# Antibody mutations at a beta-glucosidase interface

The target is beta-glucosidase from Mesangiospermae: MTIQLILILNIQEAISDGKGPVNPKGVQYYNNLIDELISNGIQPHVTLHHSDLPQALEDEYGGWVGREIVKDFTAYADVCFKIFGDRVLYWTTMNEPNIFSLGGYDIGILPPQRCSAPFGVNCSRGNSSVEPYIVAHHLLLSHASAARLYKKKYQNIKPLQVRL

Starting antibody Fv, with heavy (H:) and light (L:) chains each numbered sequentially: VH: EVQLVESGGGLVQPGGSLRLSCAASGFTSSFYEMHWVRQAPGKGLEWVAAIIIFVLLTYYADSVKGRFTISADTSKNTAYLQMNSLRAEDTAVYYCSREYPGSDEYVWGQGTLVTVSS VL: DIQMTQSPSSLSASVGDRVTITCRASQDISYSLAWYQQKPGKAPKLLIYSGDDLDSGVPSRFSGSRSGTDFTLTISSLQPEDFATYYCQQESGKRRTFGQGTKVEIK

Predicted starting complex, target first:
Amino acid sequence: MTIQLILILNIQEAISDGKGPVNPKGVQYYNNLIDELISNGIQPHVTLHHSDLPQALEDEYGGWVGREIVKDFTAYADVCFKIFGDRVLYWTTMNEPNIFSLGGYDIGILPPQRCSAPFGVNCSRGNSSVEPYIVAHHLLLSHASAARLYKKKYQNIKPLQVRL
Amino acid sequence: EVQLVESGGGLVQPGGSLRLSCAASGFTSSFYEMHWVRQAPGKGLEWVAAIIIFVLLTYYADSVKGRFTISADTSKNTAYLQMNSLRAEDTAVYYCSREYPGSDEYVWGQGTLVTVSS
Amino acid sequence: DIQMTQSPSSLSASVGDRVTITCRASQDISYSLAWYQQKPGKAPKLLIYSGDDLDSGVPSRFSGSRSGTDFTLTISSLQPEDFATYYCQQESGKRRTFGQGTKVEIK
């Protein structure tokens, strides 16, 4: 049986100008969950990002609109691979990236609900003619960066296959 | 533009304590690891400790585990190495380094000398 | 801990020589190895990360390679500024380890 886990470390607590408390409960919780699944013969599949981005990153550089997300996502992936990679064989970088970029930045029906007329309505900010393409580009760059990182640092330590 | 500056080194008697500081400036990234590396006079490099800031995971070399504590104050952009129960073999230049996980962003300070002698 | 066996401990070379330095890891570390250069009284300087990736601003005469657990730093044509001590560091484990260092001296 395959169970897909979405690991969202609360990186907001260690971010930006050194502010915010760190929440180690997330790491401990997922360590315990992964160990329990494996002890029961269940192979975990871990998704690094499921459309939830810490608000601090949205506030700091616009989240996926900001180019800084590529480096931050890669750092987040590296930490996840380091902590969980000895037990997790299958990784996905992000869930439904095409739907996320269109829904969140073109039409504005998904978080962070960015859009502009005429492509979307009732958004307080965003630019539907530009932002979906910027976000899609940053998603692809982040995926490629994390995949290369995994292949170079983690793939040969365990006989793993990775689709990032 | 980016810089790490160590401080707090000096002469201390065996069994004593000392706290090193590593002040960071010019960095714009929010995710990082801090490392301490030491080098005894005329000897090679020895990794000492690390902290992964946003998850506060800490790791120590066996030679210092239980005696040294790495910590950080992110509001001051400063990492610390609390060194207790110091021994003569802890005499070294102590470097801090800052790494951004998953990248080639490796920055080093210039070191601070710790001398442990009676 | 993962041991890094670095060789040679020292070597003498002339400007223009091709220099190779090796590190062997005690277990598979994939490409998780960095090479550093250190001059007397200075902090280490990163040359190669991830086994074979050249750090920004490092001259192209430096290169890294991997064959299994054996890693090689190559200086294709030694320059006067390359006389220094070189260290490998494994980054695969939670605790990192350095090789013993290789001193490259002028002949």
């Amino acid at each position: 049986m395959t169970i897909q886990l979405i690991l969202i470390l609360n990186i907001q607590e260690a971010i930006s100008d050194g502010k915010g408390p760190v929440n180690p409960k997330g790491v401990q919780y997922y360590n315990n969950l992964i160990d329990e699944l494996i002890s029961n013969g269940i192979q975990p599949h871990v998704t690094l990002h499921h459309s939830d981005l810490p608000q601090a990153l949205e506030d700091e550089y616009g989240g996926w609109v900001g180019r800084e997300i590529v480096k931050d996502f890669t750092a987040y992936a590296d930490v996840c691979f380091k902590i969980f990679g000895d037990r997790v064989l299958y990784w996905t970088t992000m869930n439904e990236p095409n739907i996320f970029s269109l829904g969140g930045y073109d039409i504005g029906i998904l978080p962070p609900q960015r859009c502009s007329a005429p492509f979307g309505v009732n958004c307080s900010r965003g630019n539907s003619s530009v932002e979906p393409y910027i976000v899609a580009h940053h998603l692809l760059l982040s995926h490629a960066s994390a995949a290369r990182l995994y292949k170079k640092k983690y793939q040969n330590i365990k006989p793993l296959q990775v689709r990032l | 533009e980016v810089q790490l500056v160590e401080s707090g080194g000096g002469l201390v008697q065996p069994g004593g304590s000392l706290r090193l500081s590593c002040a960071a400036s010019g960095f714009t990234s929010s995710f990082y690891e801090m490392h301490w590396v030491r080098q005894a006079p005329g000897k090679g490099l020895e990794w000492v400790a690390a902290i992964i800031i946003f998850v506060l995971l800490t790791y120590y070399a066996d030679s210092v585990k239980g005696r040294f504590t790495i910590s950080a104050d992110t509001s001051k952009n400063t990492a610390y190495l609390q060194m207790n129960s110091l021994r003569a073999e802890d005499t070294a230049v102590y470097y801090c380094s800052r790494e951004y996980p998953g990248s080639d962003e490796y920055v080093w300070g210039q070191g601070t000398l710790v001398t442990v002698s009676s | 801990d993962i041991q890094m066996t670095q060789s040679p401990s020292s070597l003498s070379a002339s400007v223009g020589d091709r220099v190779t330095i090796t590190c062997r890891a005690s277990q598979d570390i994939s490409y998780s190895l960095a090479w550093y250069q250190q001059k007397p009284g200075k902090a280490p300087k990163l040359l190669i990360y991830s086994g074979d990736d050249l750090d920004s601003g490092v001259p192209s005469r430096f290169s890294g390679s991997r064959s299994g657990t054996d890693f090689t730093l190559t200086i294709s044509s030694l320059q006067p500024e390359d006389f220094a001590t070189y260290y490998c560091q494994q980054e695969s484990g939670k605790r990192r380890t350095f090789g013993q260092g290789t001193k490259v001296e002028i002949k």

All structures and binding outcomes here are computed predictions, with no measurements behind them.

## CDR-L1 and its neighbours

Would L:D28->Y/L:S30->R/L:Y31->G be a step backward for the starting binder?

Prediction: Yes, binding worsens greatly. In the starting design, L:S30 and L:Y31 hydrogen-bond to the backbone of target K152 and rest against target K153 and K152, respectively, while L:D28 only grazes target N156. The variant has no reliable pose. Arginine may be repelled by the lysines, and glycine removes a packing ring, but their effects cannot be separated.

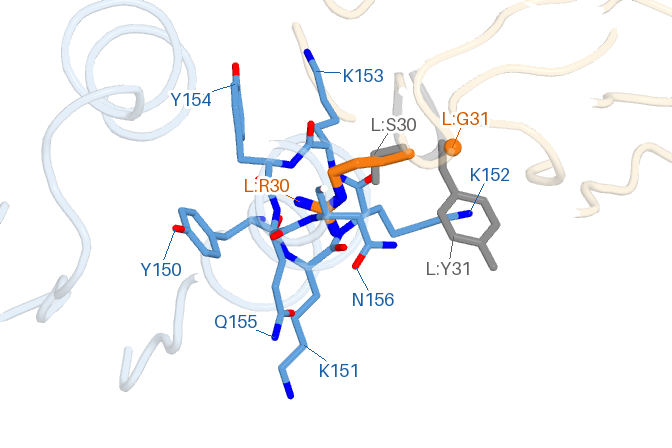
L:S30->R/L:Y31->G overlaid on the earlier pose near target K152, K153 and N156, with old side chains gray, new ones orange and target residues blue. Throughout, dashed lines are the polar contacts of just the one model drawn; the text counts only contacts that most of the models share.

With H:S30->D/L:Y31->F/L:D53->W, is binding tightened or loosened?

Prediction: Much loosened, by the look of it. Originally, L:D53 forms salt bridges with target R148 and K152, and H:S30 brushes target A14, I15 and S16. The new design cannot be placed with confidence. Losing the acid is a plausible cause, although the new H:D30 charge or the missing L:Y31 hydroxyl could contribute.

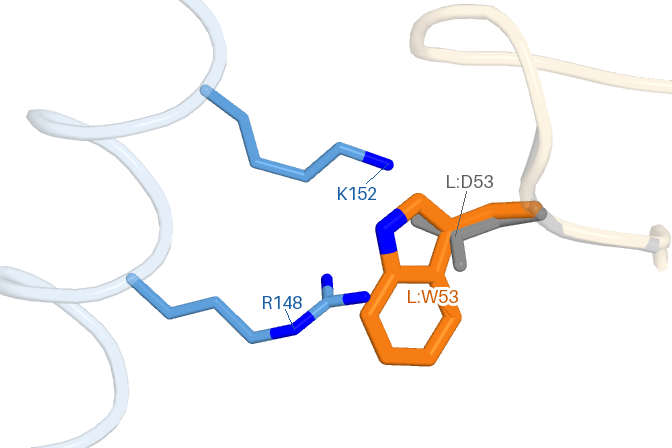
L:D53->W overlaid on the earlier pose, with target R148 and K152.

In the L:S32->Y variant, is binding diminished?

Prediction: Yes, sharply diminished. The small L:S32 lightly touches target K152 and K153. Tyrosine alone is enough to leave the pose uncertain, which suggests there is too little room for a ring here.

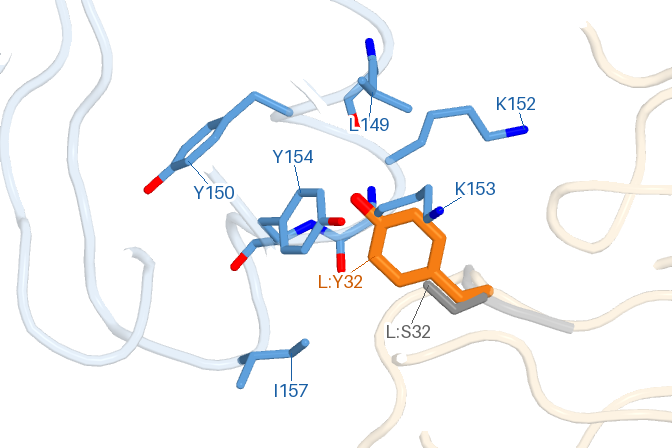
L:S32->Y overlaid on the earlier pose, with target K152, K153 and Y154.

Is the effect of H:Y100->P/L:Y31->S on affinity positive, negative, or null?

Prediction: Strongly negative. H:Y100 lies against target K71, D72 and A75 and hydrogen-bonds to D72, while L:Y31 leans on target K152. No dependable pose emerges without them, probably because both chains give up aromatic packing. Proline may also distort CDR-H3.

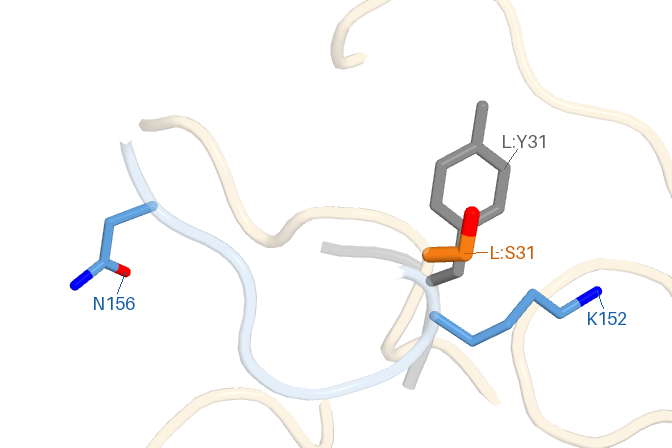
L:Y31->S, with target K152 and N156.

## Around the heavy-chain loops

Would H:L56->F/H:P101->L be a step backward?

Prediction: Yes, a long step back. H:L56 contacts target V22, and H:P101 fits against helical target residues A75, D78 and V79. The larger replacements yield no trustworthy pose. Crowding or the loss of proline's rigidity could be responsible.

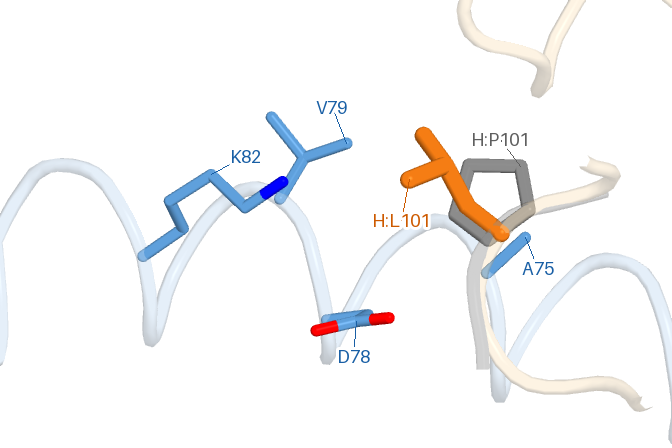
H:P101->L, with target A75, D78, V79 and K82.

With H:S30->L/H:E105->D/L:Y31->N, does binding tighten or loosen?

Prediction: It appears to loosen severely. H:S30 starts with only glancing contact, but H:E105 forms a salt bridge with target K71 and L:Y31 packs against target K152. The new contacts are uncertain. The shorter aspartate may struggle to reach its lysine, and asparagine offers less packing surface than tyrosine.

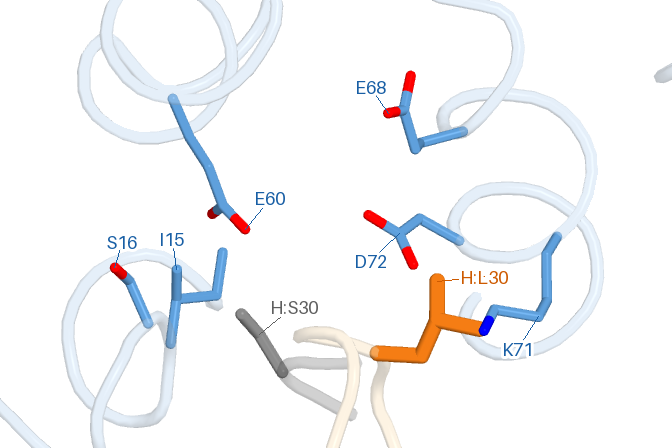
H:S30->L overlaid on the earlier pose, with target I15, S16, K71 and D72.

In the H:T28->V/H:L57->N/H:Y100->S design, is binding diminished?

Prediction: Yes, greatly. H:T28 scarcely meets target E60, whereas H:L57 lies against target I83 and H:Y100 against target K71, D72 and A75. The variant finds no convincing pose, plausibly because small polar residues replace those packing side chains.

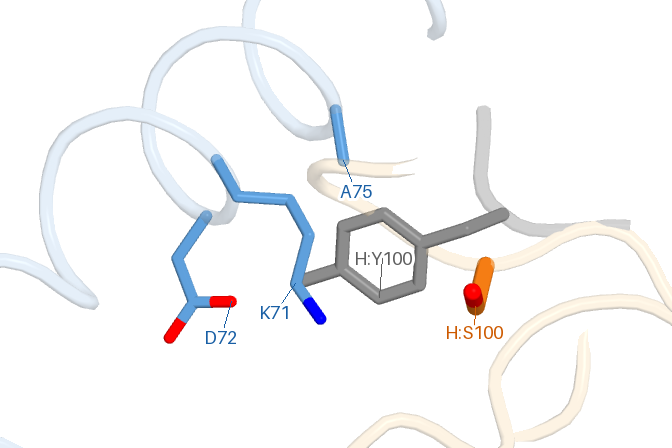
H:Y100->S overlaid on the earlier pose, with target K71, D72 and A75.

## Hydrogen bonds from CDR-L1 and CDR-H3

Is the effect of L:S30->T/L:Y31->I/L:S92->T on affinity positive, negative, or null?

Prediction: Negative by a wide margin, so the starting design remains the current lead. L:S30 and L:Y31 bond to the backbone of target K152, while L:S92 skims target I157. All the replacements branch close to the main chain and might hinder that approach, though the resulting pose is too uncertain to tell.

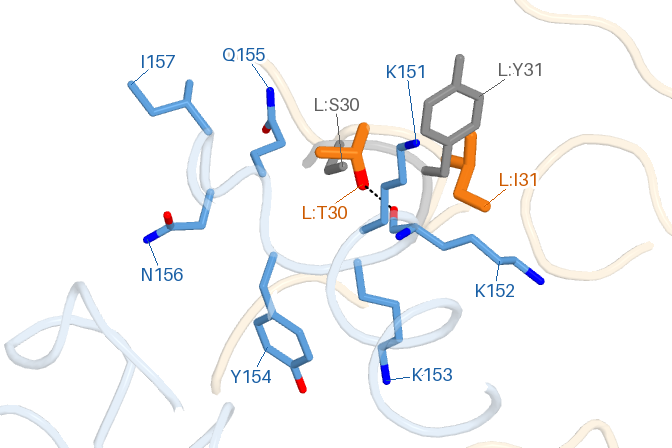
L:S30->T/L:Y31->I, with target residues K151 through I157.

Would L:S30->N be a step backward?

Prediction: No, a step forward, and this design becomes the current lead. Serine hydrogen-bonds to the backbone of target K152, whereas asparagine reaches the backbones of target K151, K152 and Q155. It also packs against target K152 as well as K153. Its longer amide side chain seems well suited to the backbone groups exposed where this helix ends.

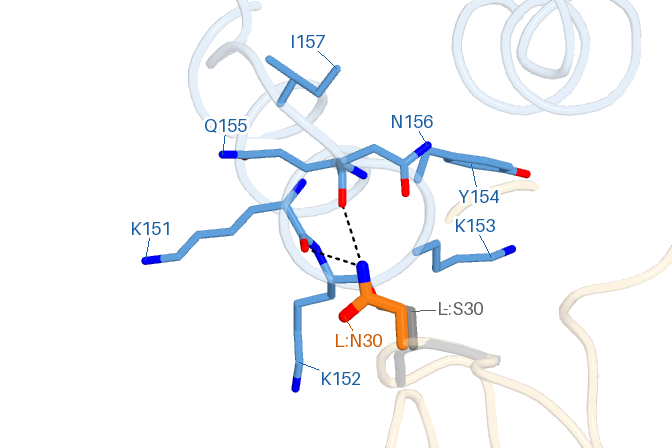
L:S30->N, with target K151, K152, K153 and Q155.

With H:Y100->S, is binding tightened or loosened?

Prediction: Greatly loosened relative to the current lead. No reliable pose remains. Serine keeps a hydroxyl but is probably too short to reproduce either tyrosine's bond to target D72 or its packing against target K71 and A75. This mutation isolates a loss that may also have hurt the earlier designs lacking H:Y100.

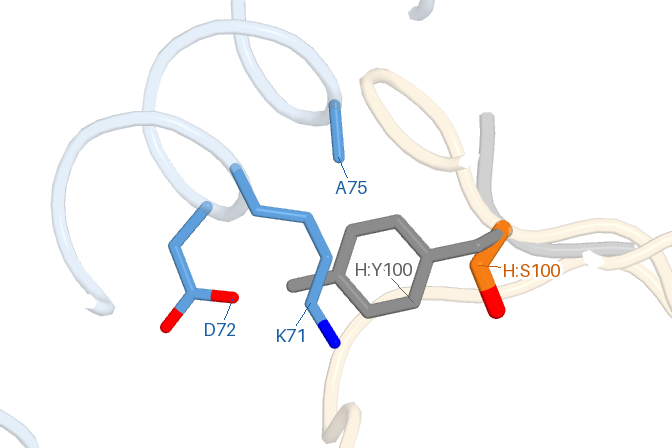
H:Y100->S overlaid on the earlier pose, beside target K71, D72 and A75.

## Around CDR-H2 and the CDR3 loops

In the H:I53->T/L:E91->D variant, is binding diminished?

Prediction: No, it is enhanced, and both mutations join the current lead. L:E91 has no stable target contact, but L:D91 forms a salt bridge with target K153. Position H:53 makes no lasting contact either way. Elsewhere, H:F31 trades target D72 for V79, L:N30 stops packing against target K153, and like-charge proximity disappears between L:R96 and target K82 but appears between H:E33 and target D78. The new bridge is an attractive explanation, although neither mutation is tested alone.

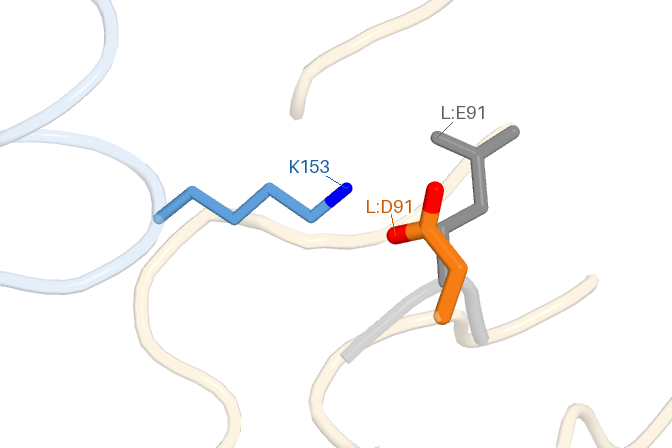
L:E91->D, with target K153.

Is the effect of H:L56->G/H:L57->V/L:S32->A on affinity positive, negative, or null?

Prediction: Positive, and all three are carried into the current lead. H:G56 gives up most contact with target V22, H:V57 retains target I83, and L:A32 now packs against target K153. Other contacts appear too: H:I52 meets target V79, H:F54 makes a backbone-to-backbone hydrogen bond with target N23, and L:K94 forms a salt bridge with target D86. Smaller side chains may let the loops settle closer, but no single mutation can take the credit.

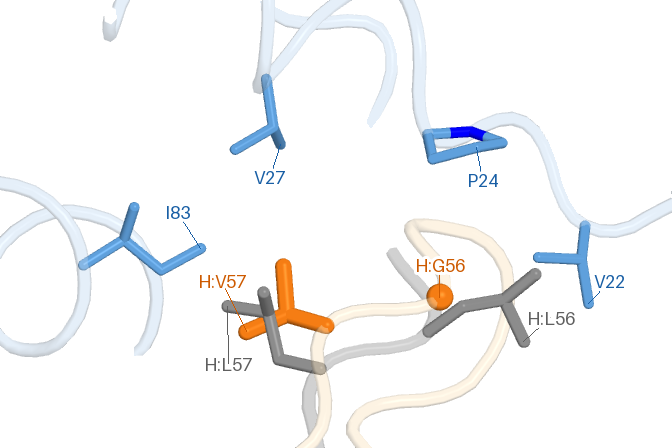
H:L56->G/H:L57->V, with target V22, P24, V27 and I83.

Would H:F31->G/H:G56->E/H:Y100->Q be a step backward?

Prediction: Yes, binding becomes far worse. In the current lead, H:F31 nestles against target A14, I15, A75 and V79, H:G56 grazes target V22, and H:Y100 engages target K71, D72 and A75. None of the replacements holds a steady contact. The pose shifts, separating H:S30 from target G18 and H:I52 from target V79. Removing the aromatic rings probably deprives the heavy chain of its anchors.

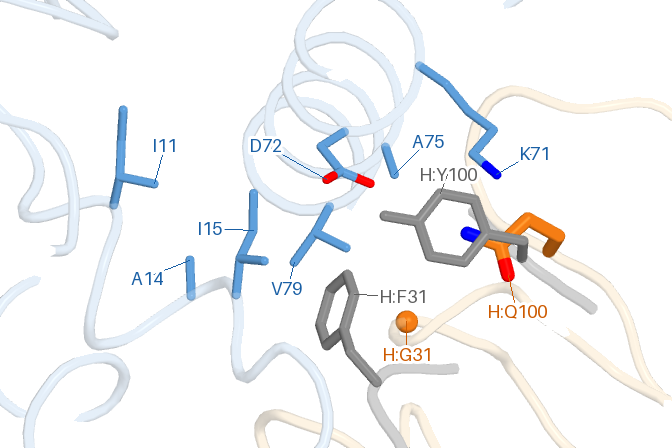
H:F31->G/H:Y100->Q, with target A14, I15, K71, D72, A75 and V79.

With H:G102->S/L:D91->A, is binding tightened or loosened?

Prediction: Loosened, by the look of it, so the current lead stands. The backbone of H:G102 hydrogen-bonds to target D78, whereas serine merely brushes target K71. L:A91 loses the salt bridge to target K153 and hardly touches it. In the shifted pose, H:P101 gains target T74, but H:S30, H:F31 and H:F54 lose their respective contacts with target G18, V79 and N23. Either mutation could account for the decline.

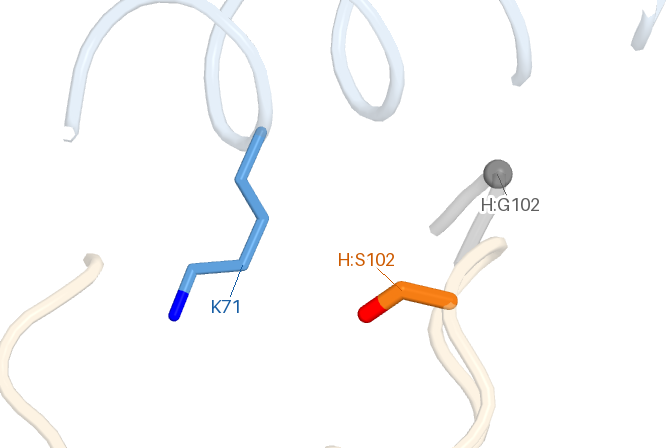
H:G102->S beside target K71, with the old binder overlaid on the new pose.

## The whole interface

The best design carries H:I53->T/H:L56->G/H:L57->V/L:S30->N/L:S32->A/L:E91->D. It is predicted to bind far better than the start, with a confidently modelled interface.

Its sequence: VH: EVQLVESGGGLVQPGGSLRLSCAASGFTSSFYEMHWVRQAPGKGLEWVAAIITFVGVTYYADSVKGRFTISADTSKNTAYLQMNSLRAEDTAVYYCSREYPGSDEYVWGQGTLVTVSS VL: DIQMTQSPSSLSASVGDRVTITCRASQDINYALAWYQQKPGKAPKLLIYSGDDLDSGVPSRFSGSRSGTDFTLTISSLQPEDFATYYCQQDSGKRRTFGQGTKVEIK

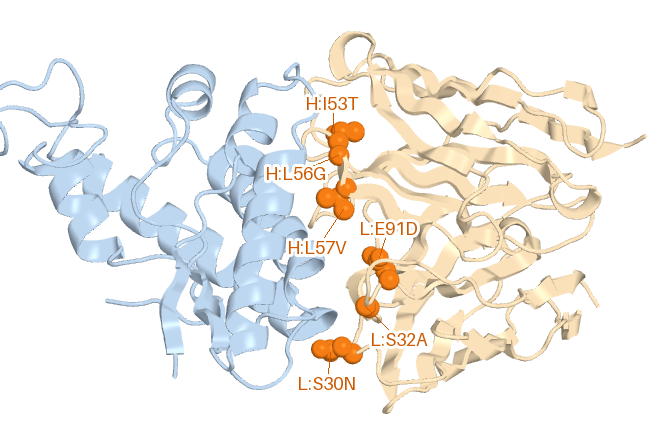
The final complex, with the target pale blue, the binder pale orange and side chains that differ from the start as orange spheres.

On the heavy chain, the predictions favor aromatic and nonpolar packing against the target's helices. H:Y100 has the clearest support, combining a ring with a hydrogen bond to target D72. H:F31, H:I52 and H:P101 gather around target V79, H:F54 lies against target A14 and P21, and H:V55 and H:V57 meet target V27 and I83. The H:G102 backbone bonds to target D78, while acidic H:E33 and H:E105 pair with target K82 and K71.

On the light chain, they favor acids at L:52, L:53 and L:91 facing the basic patch of target R148, K152 and K153. Asparagine at L:30 suits the nearby target backbone, and L:32 appears to need a small side chain. Tyrosine seems worth keeping at L:31, though it is only ever replaced alongside other mutations.

The predictions argue most directly against bulk at L:32 and against shrinking H:Y100. With less certainty, they also discourage removing the other interface rings or salt-bridging acids, adding positive charge at L:30, and enlarging H:56, H:101 or H:102.